Nanobody replacements against a T9SS type A sorting domain

The target is a T9SS type A sorting domain-containing protein from a Bacteroidota bacterium: MVKIYPNPTHQNLTIEGDNLKTIRITDLLGREVFRKELQPKMSRQQIELPVLHSGVYLYTIHTINDTKSGKLLIE

The starting nanobody, numbered sequentially rather than by an antibody scheme, is: EVQLVESGGGLVQAGGSLRLSCAASGSTSDFFMIGWYRQAPGKQRVVVASILSTGILLYSNSVKGRFTISRDNAKNTVYLQMNSLKPEDTAVYYCWLLFQSNESYWGQGTQVTVSS

Folding the sequences together gives this model.
Amino acid sequence: MVKIYPNPTHQNLTIEGDNLKTIRITDLLGREVFRKELQPKMSRQQIELPVLHSGVYLYTIHTINDTKSGKLLIE
Amino acid sequence: EVQLVESGGGLVQAGGSLRLSCAASGSTSDFFMIGWYRQAPGKQRVVVASILSTGILLYSNSVKGRFTISRDNAKNTVYLQMNSLKPEDTAVYYCWLLFQSNESYWGQGTQVTVSS
């Protein structure tokens, strides 16, 4: 399964999962604030987000087989 | 566990209208956000419209003024009224439910095709 942590976070995220392709983060209106191509062969990847206003955002992670979305709290 | 079943998709000419429905089976009392995403061929799935647990309605800029999201509490069903449809609205539309726990569920999708 896909895991993303810490949540809440300031700028650092770890993404765990198989066949990770992309991560996209938007505000609640769907306006993109971050996108990154992931490395499918790495089951655990760290990324650094840009400085974002604190609040609730939505992440979407695509894998080869699946799409996972949830809320991400920025503090 | 919740299942989401979309219906109401189809083929429509540009300028036309469709109404999508998403029936939820199971409890949705602890939801954070429920709404609609869409995915055009070869593109990523993006949010279209949503209802927050506070009652706030949110729309992407591409559909604001043309689409209206609503919820029937008694039937545990969310609707998307789509007016003034354009060919770029062609996509599979997915119902999506996010709980306060950050657990989320997708429906299987319903195809909307807007011909020019």

All structures and outcomes here are computed predictions, with nothing measured in the lab.

The first step is F32W+W96N, and the model says it greatly strengthens the interface. In CDR1, W32 lies against the target's V56 and K71, as phenylalanine did, but offers a broader ring. In CDR3, N96 trades tryptophan's packing on target L58 and S69 for a hydrogen bond to S69. Framework residues V46 and V47 also reach the target, so removing bulk at 96 may let the surfaces settle together. Both replacements are carried forward as the parent.

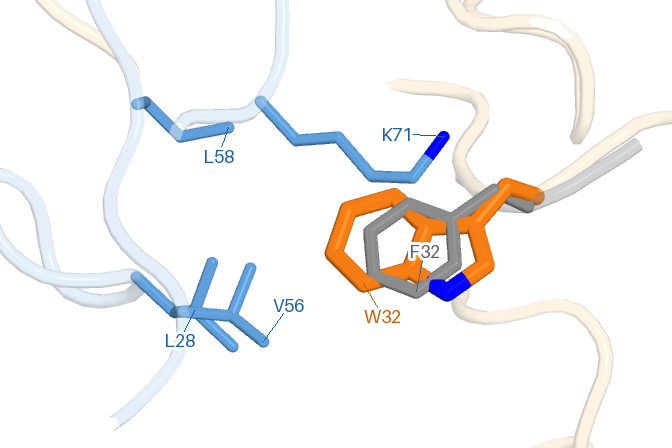
F32W near target V56 and K71, with the old side chain gray, the new one orange and target residues blue. Only one of the repeated predictions is pictured each time, with dashes for its possible hydrogen bonds; the text follows the consensus of the predictions, so the two can differ.

Next comes M33L+S50L+Q100E, which basically pushes predicted binding far downward. In the parent, M33 rests on target L58, S50 grazes L28, and Q100 makes a backbone hydrogen bond with K71. The variant cannot be placed reliably, so no new contacts explain the loss.

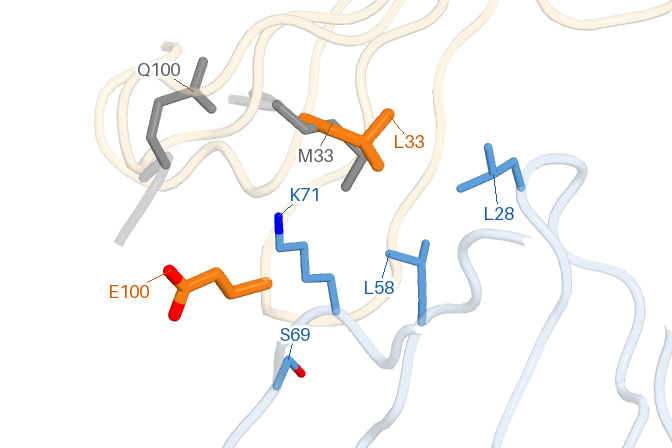
M33L and Q100E with target L28, L58, S69 and K71.

Once W32F+N102D+S104H is made, the modelled interaction is badly undermined. F32 still covers target V56 and K71, adding L28, and D102 gains a salt bridge to K71. However, H104 loses serine's hydrogen bonds to target S69, and several framework contacts go.

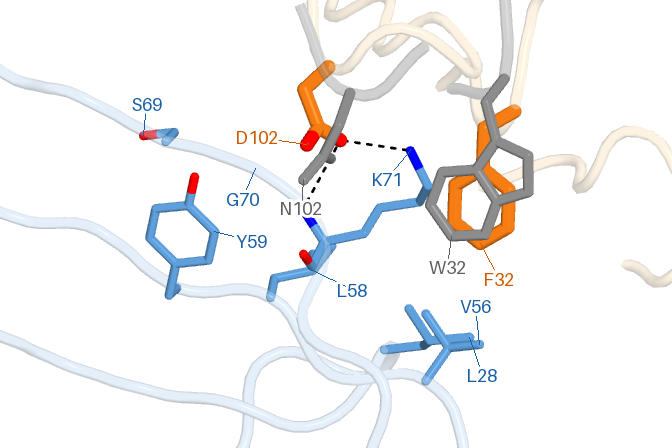
N102D and W32F with target V56, L58, G70 and K71.

With just W32F+N102D, the model again finds a much weaker interface, so the histidine is not needed for a large loss. F32 now packs only on target K71, having left V56. D102 again pairs with K71, but that apparently cannot make up for the smaller ring or the lost packing of N102 on G70 and K71.

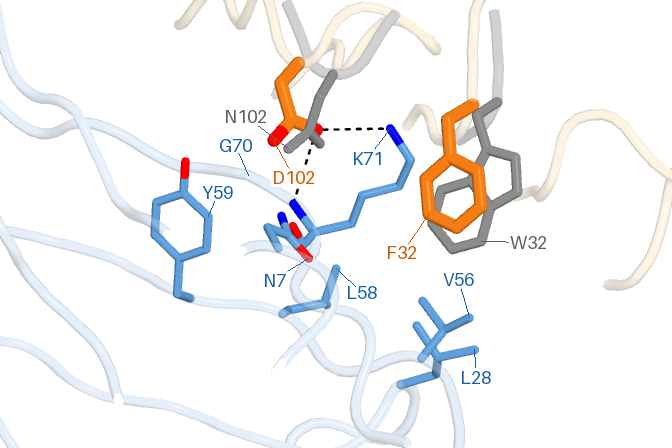
N102D and W32F among target L28, V56, G70 and K71.

L58W+Y59W+S104T sends predicted binding sharply down, leaving no trustworthy pose. The parent's L58, in CDR2, sits on the target's L28 and L29, with binder Y59 brushing L29. Adjacent tryptophans may crowd that loop, although threonine could also disturb the hydrogen bonds from 104 to target S69.

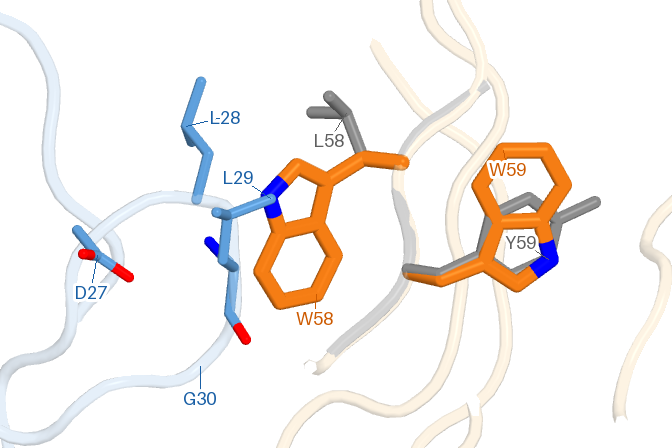
L58W and Y59W laid onto the parent's pose beside target L28 and L29.

After W32F+N96W+F99R, the computed interaction is far weaker. This restores the starting residues at 32 and 96, and W96 packs on target S69 where asparagine hydrogen-bonded. S104 loses a bond to S69 too. R99, like phenylalanine, only skims target K71, so the reversions seem the likelier cause.

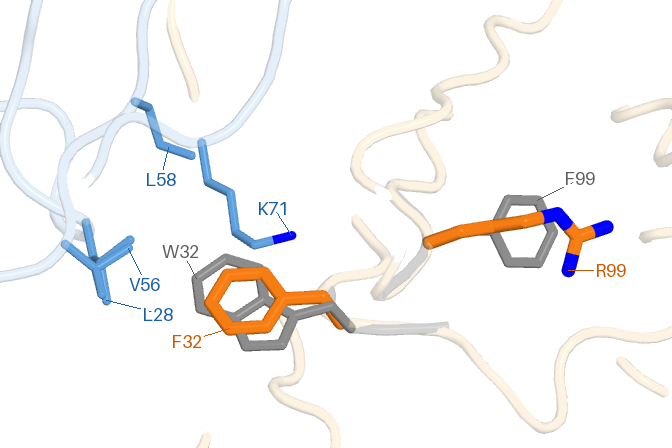
W32F and F99R with target V56, L58 and K71.

The model says S50G+L58F+Y59F severely weakens the interface. The nanobody adopts a different pose, with F58 on target L73 instead of L28 and L29, and neither G50 nor F59 holds a steady contact. CDR2 appears to help set the nanobody's position by holding that leucine-bearing loop.

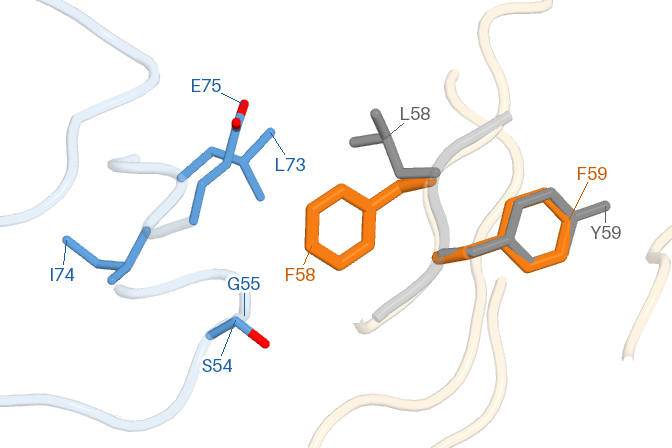
L58F and Y59F near target L73, with the parent laid onto the new pose.

Y59K+N96T+F99W basically pushes predicted binding downward. Binder K59 remains peripheral, near target L29 and G30, while T96 gives up the hydrogen bond to S69 and W99 drifts off K71. Binder Y37 picks up a bond to S69, but framework packing on target R24 and G30 is lost.

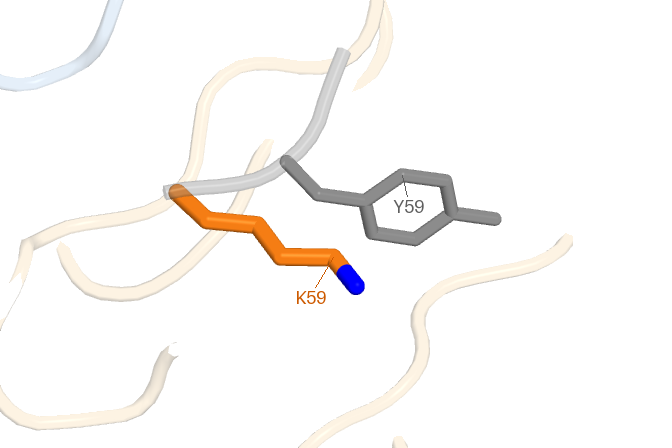
Y59K, with no target residue close enough to draw.

Once S50T+L58N is made, the predicted interaction largely collapses, with no dependable placement. Binder L58 had covered target L28 and L29, and a polar amide is a poor partner for leucines. That is a plausible cause, though position 50, beside target L28, changes too.

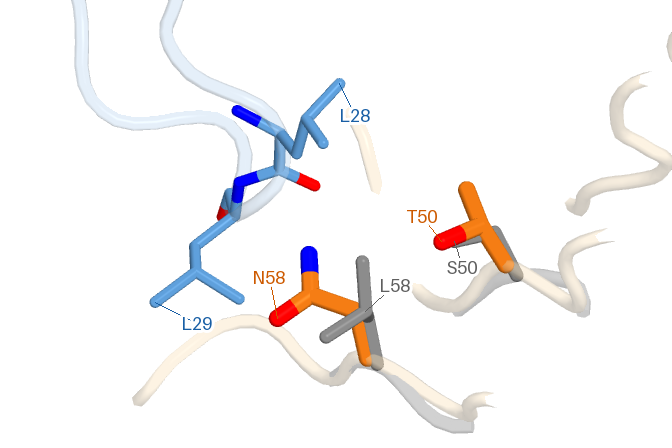
L58N and S50T laid onto the parent's pose by target L28 and L29.

For Y59F+L98S+S104K, the model gives a far weaker interface and no settled pose. Binder position 59 had little contact, but L98 packed on target G70 and K71, and S104 bonded to S69. Serine probably leaves a gap at 98, while lysine brings positive charge to a strand already bearing K68 and K71.

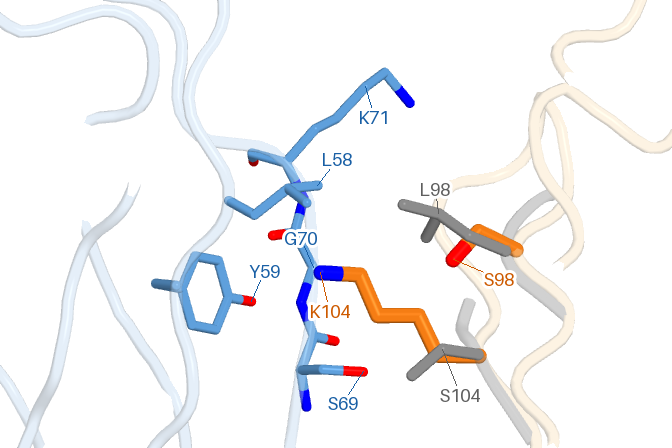
S104K and L98S laid onto the parent's pose along target S69, G70 and K71.

L58M+Y59R+N102D pushes predicted binding upward. The pose shifts, and flexible M58 packs on target L28 and G30 rather than L28 and L29, while R59 stays at the margin. Where N102 engaged target G70 and K71, D102 forms a salt bridge and a backbone hydrogen bond with K68. W32 extends onto target L58, and Y37 takes over from N96 in bonding to S69. The credit cannot be divided, but the earlier losses with N102D, both alongside W32F, evidently did not rule out aspartate. This becomes the parent.

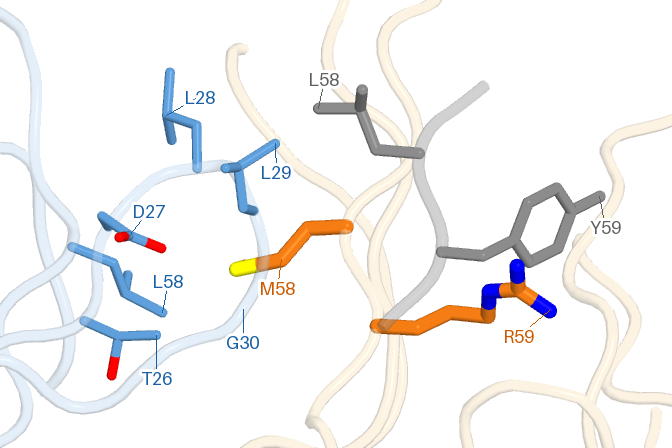
L58M and Y59R beside target L28, L29 and G30.

Once W32F+M33I+D102N is made, the modelled interaction is heavily undermined. I33 keeps methionine's contact with target L58, but F32 leaves that residue for L28. Neutral N102 abandons the K68 salt bridge and returns to K71. The pose shifts and Y37 lets go of target S69, undoing much of the parent's arrangement.

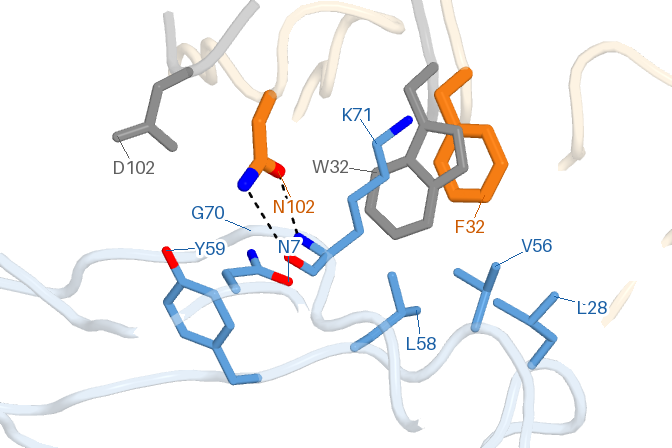
W32F and D102N with target L28, V56, L58 and K71.

The model says W32F+M58L weakens the interface greatly. F32 retains target V56 and K71 but no longer reaches the target's L58. The binder's L58 returns to L28 and L29, and Y37 again loses S69. Leucine at 58 served in the earlier parent, whereas every return to F32 has come with a large loss. That suggests the indole matters, although it is never changed alone.

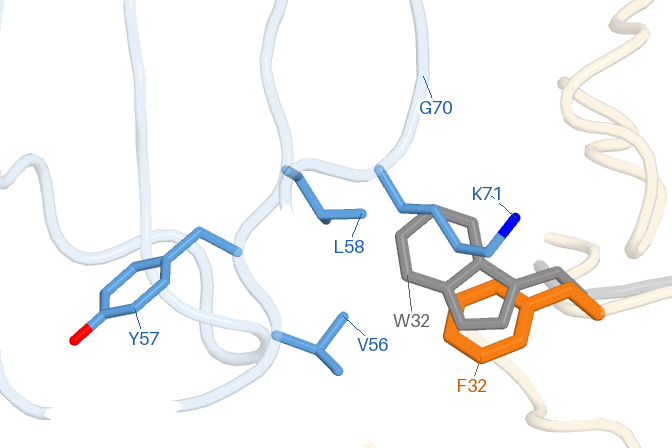
W32F against target V56, L58 and K71.

Basically, L52F+N96D+D102T drives predicted binding steeply down, and no reliable pose emerges. In the parent, CDR2's L52 packs on target L28 and N96 is only just in touch with S69. Threonine cannot supply the charge that paired 102 with target K68, but the larger ring at 52 or new charge at 96 could also be responsible.

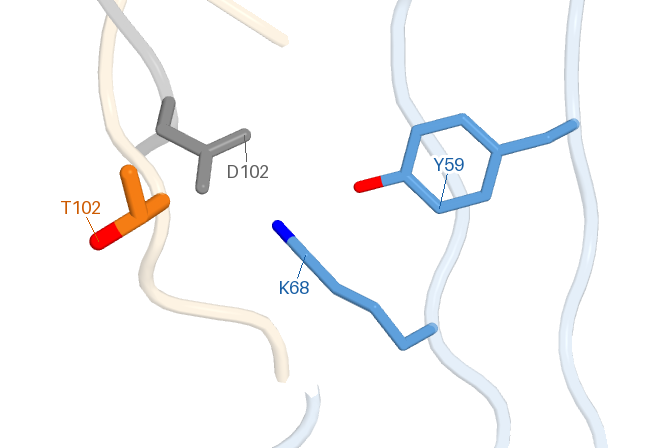
D102T laid onto the parent's pose near target Y59 and K68.

With M33Q+L57I+M58R in place, the predicted interaction is much poorer and the pose uncertain. Binder L57 only brushed target L28, but M33 packed on target L58, and M58 on L28 and G30. Putting polar and charged groups against those greasy surfaces probably costs the most.

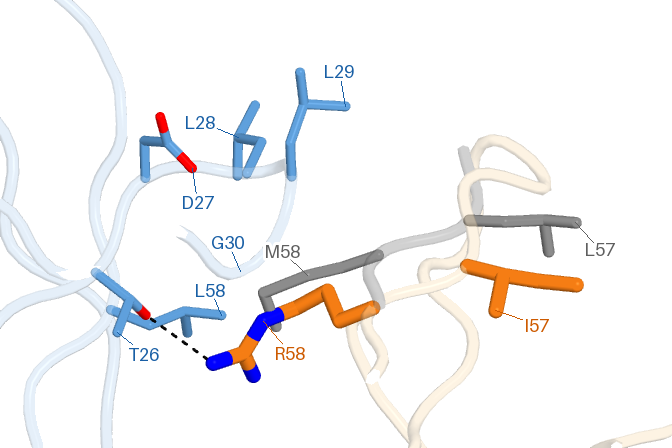
M58R and L57I beside target L28, L29 and G30.

The model finds that L98N+D102L drastically weakens the interface, to the point that it cannot place the nanobody. L98 had packed on target S69, and D102 had paired with K68. The replacements reverse the character of both positions, probably spoiling the packing and certainly removing the acid.

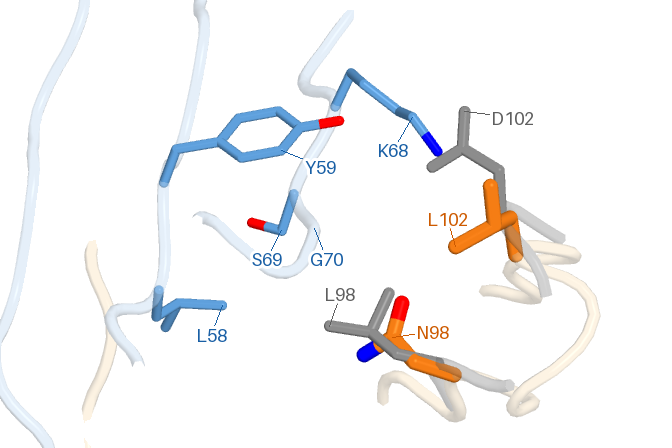
D102L and L98N laid onto the parent's pose near target K68, S69 and G70.

W32N+D102Y also pushes predicted binding far down, without a credible pose. Asparagine is presumably too small and polar to span target V56, L58 and K71 as tryptophan did, and tyrosine has no negative charge to offer K68.

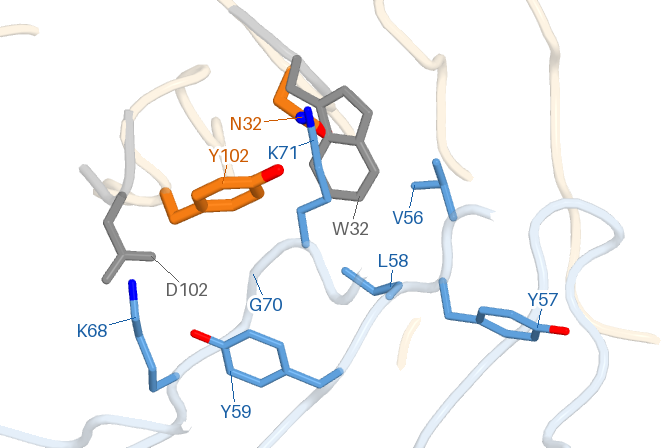
D102Y and W32N laid onto the parent's pose with target V56, L58, K68 and K71.

Once R59K+S104T is made, the computed interaction is greatly undermined. Binder K59 skims target L29 and G30 as arginine did, and T104 makes only glancing contact with K68 and S69. Elsewhere, W32 loses target L58 and D102 loses its salt bridge. The local contacts do not explain why such conservative replacements have these effects.

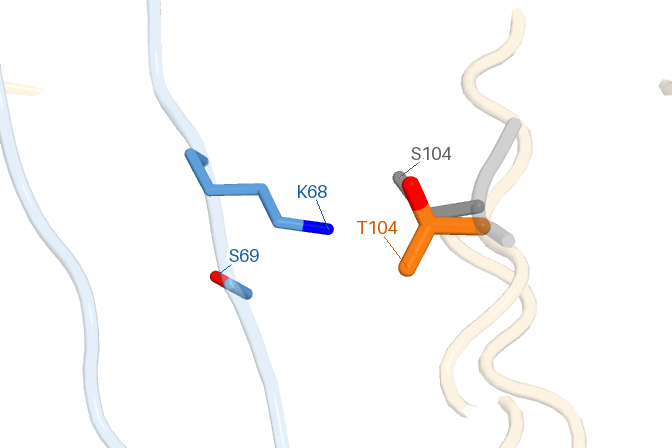
S104T next to target K68 and S69.

The best design carries F32W+L58M+Y59R+W96N+N102D, with a confidently modelled interface and far better predicted binding than the start: EVQLVESGGGLVQAGGSLRLSCAASGSTSDFWMIGWYRQAPGKQRVVVASILSTGILMRSNSVKGRFTISRDNAKNTVYLQMNSLKPEDTAVYYCNLLFQSDESYWGQGTQVTVSS

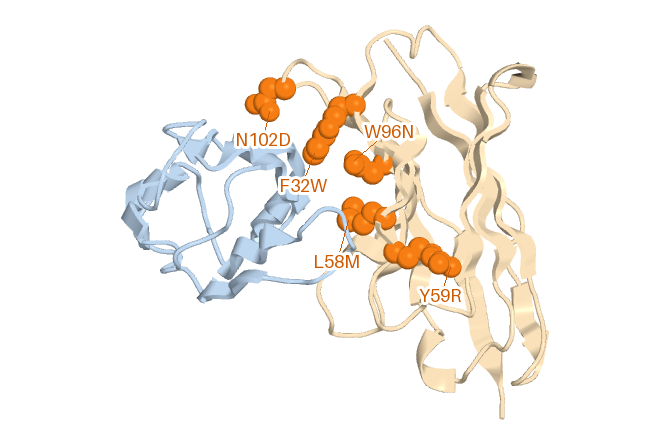
The final complex, with the target pale blue, the nanobody pale orange and side chains that differ from the start as orange spheres.

For this target, the predictions favor hydrophobic cover on its exposed strands and neighboring loop. That means tryptophan at binder 32 across target V56, L58 and K71, binder M33 and V47 on target L58, and leucine at 52 with methionine at 58 against L28. Along the target's T67 to K71 strand, they favor aspartate at 102 for K68, leucine at 98 on S69, and hydrogen bonds from binder Y37, Q100 and W106. Framework residues Q44, R45 and V46, never varied, cover target T22, R24, H62 and T67. Asparagine at 96, arginine at 59 and serine at 104 are worth keeping despite little direct contact.

The predictions discourage a smaller residue at binder 32, aromatic or polar residues at 58, polar residues at 98, and removing the acid at 102 once it pairs with target K68. Each of these preferences is inferred from replacements made in combination.